User: The target is cell division protein ZapE from Micrococcaceae: MDREPEPPVLRHGRVIVPGTARQLAVYGLFPPSPIQHRELQGANRIFRAKASEPELLWISFDELCAADASAGDYRGLAAGAELWVIDGVPAPESTDAGRQAEAWERFAEVLRELAAAKVALFVVGARPMDWAAASATAPDAGLRGTFPEIHRLLARLERVKSDEAVAIERVSGS

The starting nanobody, numbered sequentially, is: EVQLVESGGGLVQAGGSLRLSCVASGISSSLLLMAWYRQPPGNERDWVATIGPLKIIYADSVKGRFTVSRDNAKNTLYLQMNSLEPEDTATYYCWDLLEDIWGQGTLVTVSS

Advisor: All the structures and binding effects that follow are computed, not measured.

User: The first mutant is L32F+G52P+L97F. Binder Leu32 touches target Glu55, Glu82 and Leu83, Gly52 grazes target Tyr27 and Gly28, and Leu97 rests on Tyr27. Is it a weaker or stronger partner?

Advisor: Far weaker, the prediction suggests. No reliable pose emerges, so there are no new contacts to read. Bulky rings or a rigid proline might disrupt the fit, but no single swap can be blamed.

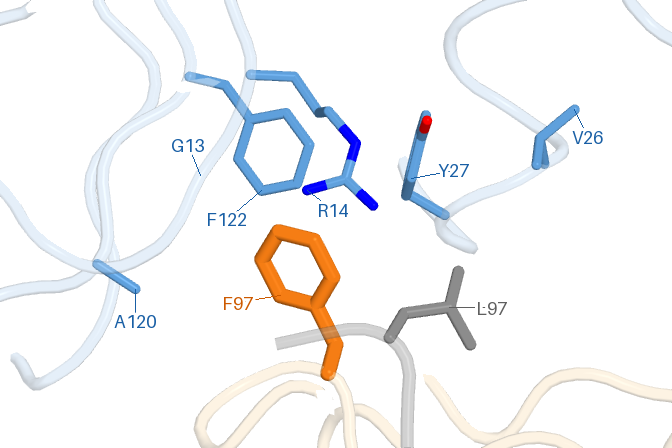
L97F near target Arg14, Tyr27 and Phe122, with the old side chain gray, the new one orange and target residues blue. Here and below, any dashes link polar atoms that lie close in one sampled model; some don't hold up in repeat predictions, and the text doesn't count them.

User: Consider L32M, replacing the leucine against target Glu55, Glu82 and Leu83. Does it raise, lower or preserve binding?

Advisor: It lowers predicted binding. Methionine keeps only Glu55, perhaps because its unbranched chain fills this spot less well.

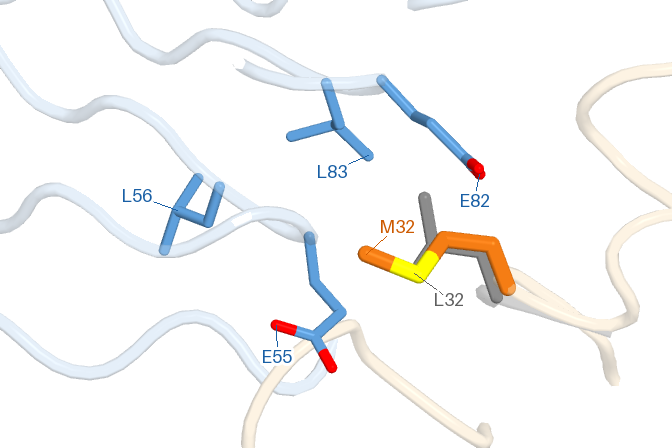
L32M beside target Glu55, Glu82 and Leu83.

User: Binder Leu33, in CDR1, lies against target Tyr27, Leu83 and Phe122. Which way does affinity move with L33M?

Advisor: Upward, as modelled. Methionine holds those contacts and adds target Leu29, so its longer, flexible chain probably fits this hydrophobic patch better. This mutant becomes the template, the base for further swaps.

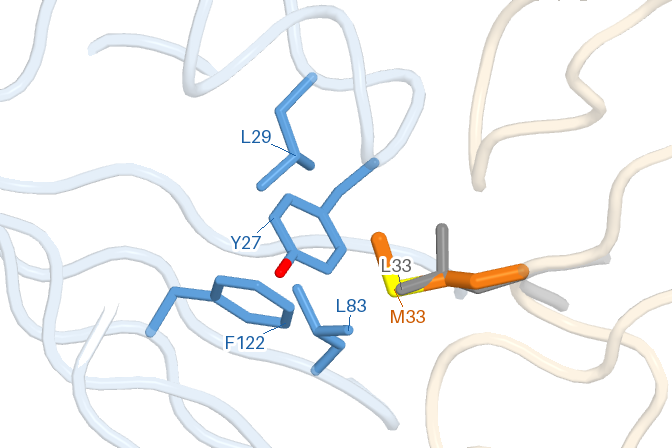
L33M among target Tyr27, Leu29, Leu83 and Phe122.

User: In CDR2, binder Ile57 leans on target Phe30. Does I57S undermine what the template does well?

Advisor: Yes, predicted binding falls sharply. Serine still touches Phe30 and hydrogen-bonds to the backbone of target Ala25, but the pose shifts. Despite gains elsewhere, binder Leu32 and Leu98 lose target Leu83, and Leu54 loses target Glu53. That rearrangement may cost more than the bond returns.

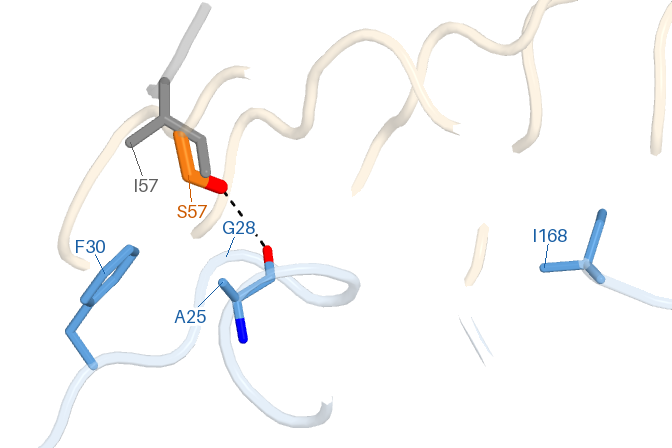
I57S near target Ala25, Gly28 and Phe30.

User: Binder Lys55 touches target Phe30, while Ser29 and Trp95 have no steady contacts. Is S29F+K55G+W95I a stronger binder?

Advisor: Yes, it is predicted to be stronger and becomes the template. Binder Phe29 meets target His12, Gly55 brushes target Gly28 and Phe30, and Ile95 grazes target Ile168. The pose shifts, bringing binder Trp47 and Thr50 onto target Val26 while a few other contacts lapse. The new ring contact plausibly helps, but the swaps share the credit.

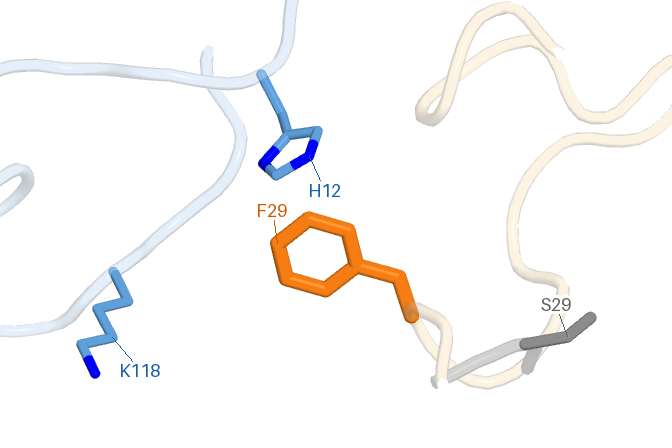
S29F near target His12 and Lys118, with the old binder laid onto the new pose.

User: In CDR3, binder Leu97 now touches target Tyr27 and Ile168, and its backbone hydrogen-bonds to target Arg14. What's L97V likely to do to binding?

Advisor: Likely diminish it, by the prediction. Valine retains only Tyr27. It seems too short to reach Ile168, and may also seat the backbone less well for Arg14.

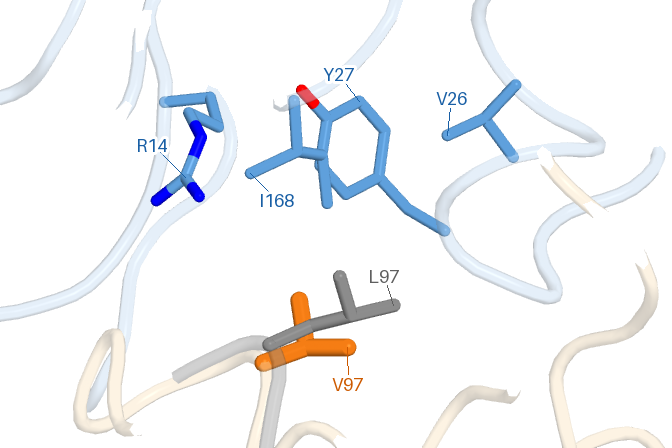
L97V near target Arg14, Tyr27 and Ile168.

User: Binder Leu32 currently contacts target Glu55 and Leu83. Is L32Y a weaker or stronger partner?

Advisor: Weaker, it appears from the model. Tyrosine keeps Glu55 and hydrogen-bonds to target Glu82, yet gives up Leu83. Methionine loses Leu83 too, which suggests that this hydrophobic contact matters more than an added polar bond.

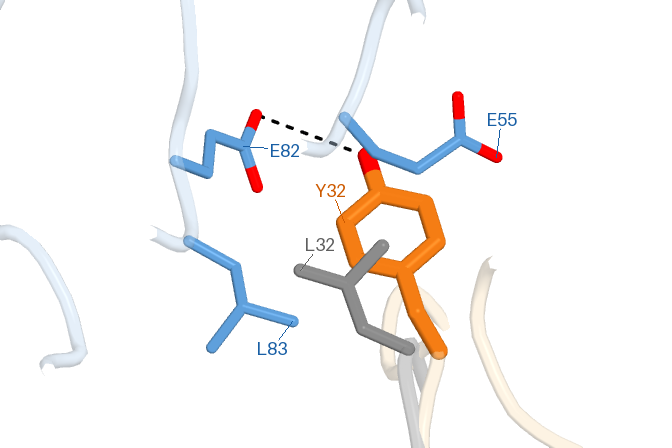
L32Y beside target Glu55, Glu82 and Leu83.

User: Consider I95F, where the binder's isoleucine only skims target Ile168. Does it raise, lower or preserve binding?

Advisor: It roughly preserves predicted binding. Phenylalanine finds no steady partner. The pose shifts, with binder Pro53 gaining target Leu29 and Trp47 losing target Ala25 and Val26, changes that may offset each other. The template keeps isoleucine.

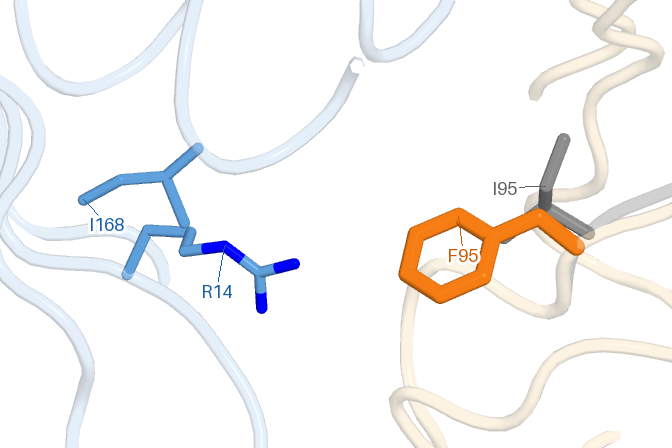
I95F near target Arg14 and Ile168.

User: Binder Phe29 touches target His12, Leu54 nestles among target Leu29, Phe30, Leu56 and Trp58, and Leu97 engages target Arg14, Tyr27 and Ile168. Which way does affinity move with F29Y+L54Y+L97V?

Advisor: Steeply downward in the prediction, with no trustworthy pose. L97V is already unfavorable alone, and a tyrosine at 54 might crowd its hydrophobic pocket, but the tyrosines' effects cannot be separated.

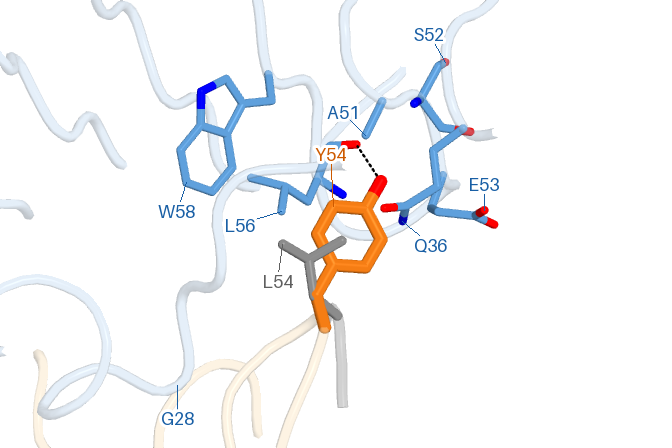
L54Y near target Gly28, Leu56 and Trp58.

User: On this template, binder Ile57 contacts target Ala25, Gly28 and Phe30. Does I57S undermine what works here?

Advisor: No, it builds on it, improving predicted binding, and joins the template. Serine again hydrogen-bonds to the Ala25 backbone and still touches Ala25 and Phe30, though binder Thr50 loses Gly28. This time the pose holds. S29F+K55G+W95I has probably positioned the loop to make that bond without rearranging.

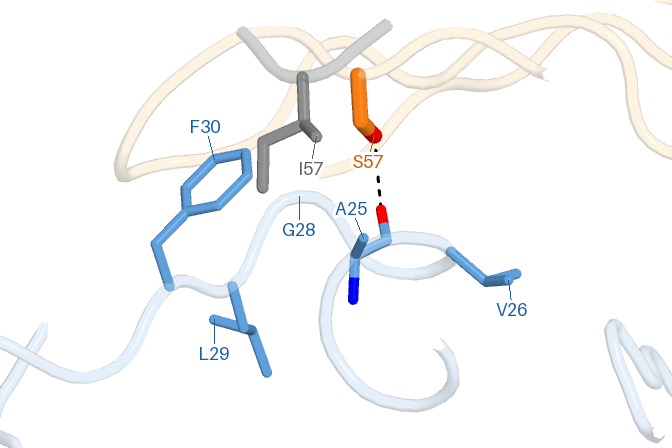
I57S beside target Ala25, Gly28 and Phe30.

User: Binder Ile56 has only a glancing contact with target Phe30. Is I56T a stronger binder?

Advisor: No, it is expected to bind about as well. Threonine brushes Phe30 just as lightly, so this side chain probably contributes little. The template is unchanged.

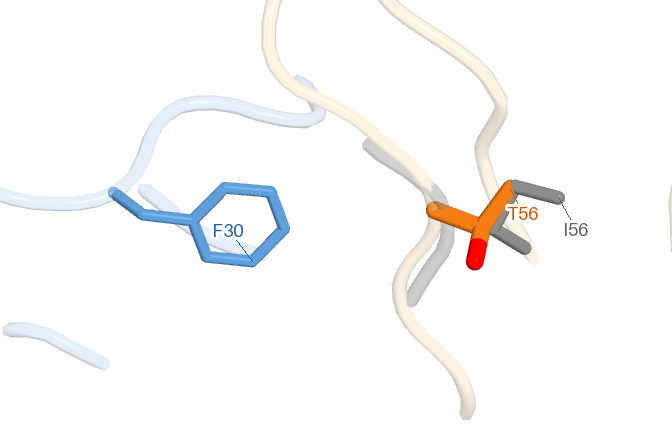
I56T near target Phe30.

User: Binder Thr50 sits against target Val26 and Tyr27 and hydrogen-bonds to the Val26 backbone. What's T50N likely to do?

Advisor: Likely cut binding severely, as computed. Asparagine bonds to the backbone of target Ala25 instead and loses threonine's contacts. Binder Trp47, Leu54 and Ser57 also lose target Val26, Leu29 and Ala25, respectively. Threonine seems to anchor its neighbors as well as itself.

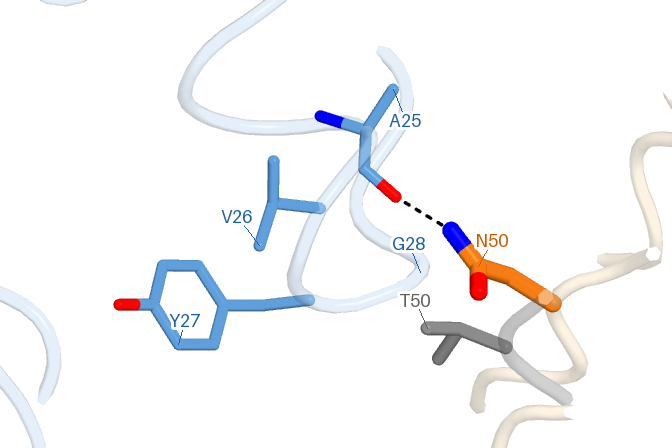
T50N beside target Ala25, Val26 and Tyr27.

User: Binder Leu54 contacts target Leu29, Phe30, Leu56 and Trp58, Ile95 has no steady partner, and Leu98 rests on target Ala120 and Phe122. Is L54F+I95L+L98V weaker or stronger?

Advisor: Much weaker, according to the model. The pose shifts, and binder Phe54 trades Phe30 for target Leu83 and Val85. Leu95 stays unengaged, while Val98 loses Phe122 and merely grazes its surroundings. Extra bulk at 54 or lost reach at 98 could each be responsible.

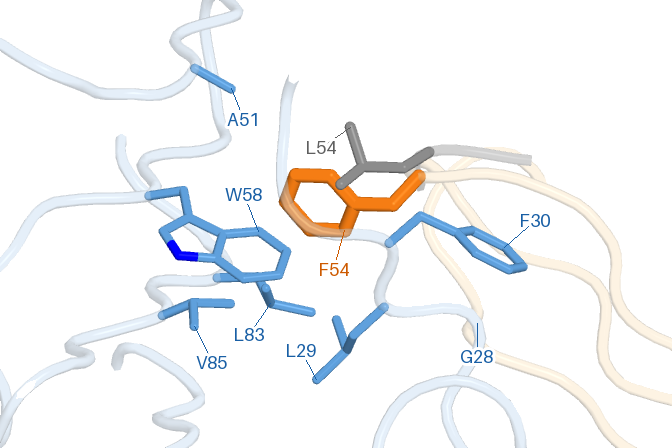
L54F among target Phe30, Trp58, Leu83 and Val85.

User: Consider S30G, in CDR1, where the serine just skims target Glu82. Does it raise, lower or preserve binding?

Advisor: It raises predicted binding and enters the template. Glycine makes no steady contact, so the contacts don't explain the gain. Greater backbone freedom in the loop is one possibility.

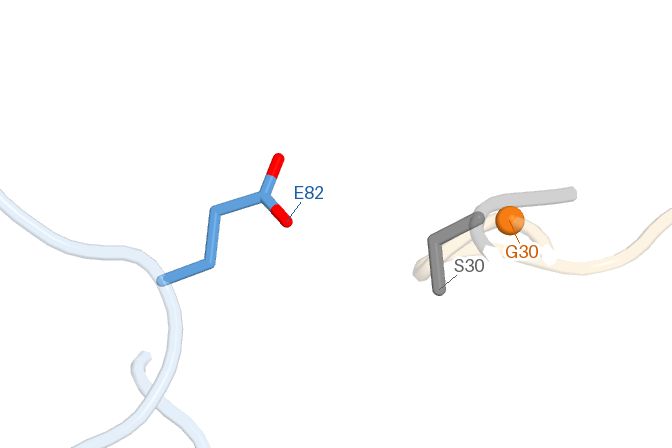
S30G near target Glu82.

User: Binder Ser57 touches target Ala25 and Phe30 and bonds to the Ala25 backbone. Which way does affinity move with S57K?

Advisor: Downward, as predicted. Lysine touches both residues but lacks the hydrogen bond, and the backbone bond between binder Leu54 and target Gly28 also disappears. A long, charged chain seems a poor substitute for a small hydroxyl here.

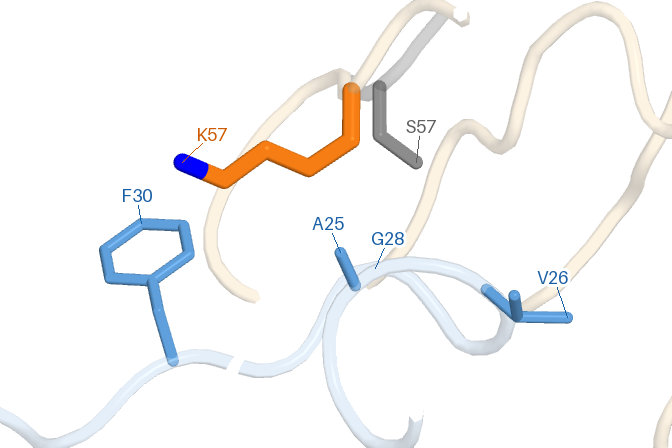
S57K beside target Ala25, Gly28 and Phe30.

User: Does T50I, replacing the threonine that touches target Val26 and Tyr27 and bonds to the Val26 backbone, undermine the template?

Advisor: Yes, modelled binding drops, though less than with asparagine. Isoleucine keeps the packing but has no hydroxyl for the bond. Binder Trp47, Leu54 and Ser57 lose the same contacts as with T50N, despite a new hydrogen bond from binder Glu99 to target His12. Both threonine's shape and its hydroxyl appear to matter.

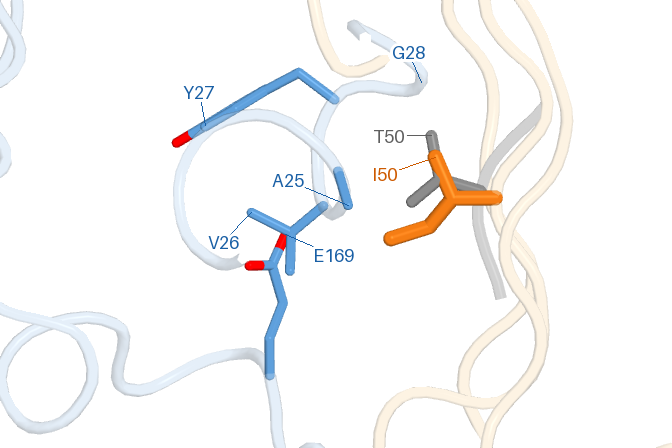
T50I beside target Val26 and Tyr27.

User: Which design comes out best?

Advisor: The template carrying S29F+S30G+L33M+K55G+I57S+W95I, which has a confidently modelled interface and is predicted to bind far better than the start: EVQLVESGGGLVQAGGSLRLSCVASGISFGLLMMAWYRQPPGNERDWVATIGPLGISYADSVKGRFTVSRDNAKNTLYLQMNSLEPEDTATYYCIDLLEDIWGQGTLVTVSS

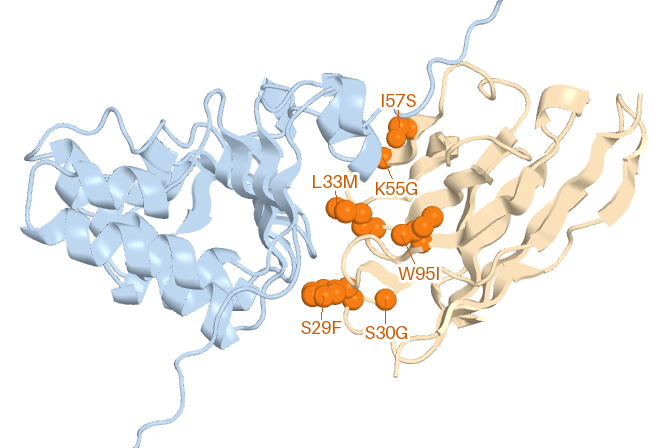
The final complex, with the target pale blue, the binder pale orange and side chains that differ from the start as orange spheres.

User: What does this target want from a binder?

Advisor: The predictions favor well-fitted hydrophobic side chains, with small hydroxyls that bond to the target's backbone. Binder Met33 spans target Tyr27, Leu29 and Phe122, Leu32 holds target Leu83, and Leu97 covers Tyr27. Binder Leu54 sits by target Leu56 and Trp58, Leu98 by target Ala120 and Phe122, and Phe29 by target His12, although none of these three is changed alone.

The favored polar anchors are binder Thr50, bonded to target Val26, and, once the pose suits it, Ser57, bonded to target Ala25. Backbone bonds from binder Leu54, Leu97 and Leu98 and a salt bridge from binder Asp100 to target Arg14 add support. Glycine is preferred to serine at binder position 30, while 56 and 95 tolerate the swaps tried alone.

The predictions argue against methionine or tyrosine at 32, valine at 97, asparagine or isoleucine at 50 and lysine at 57, and more tentatively against aromatic rings at 54.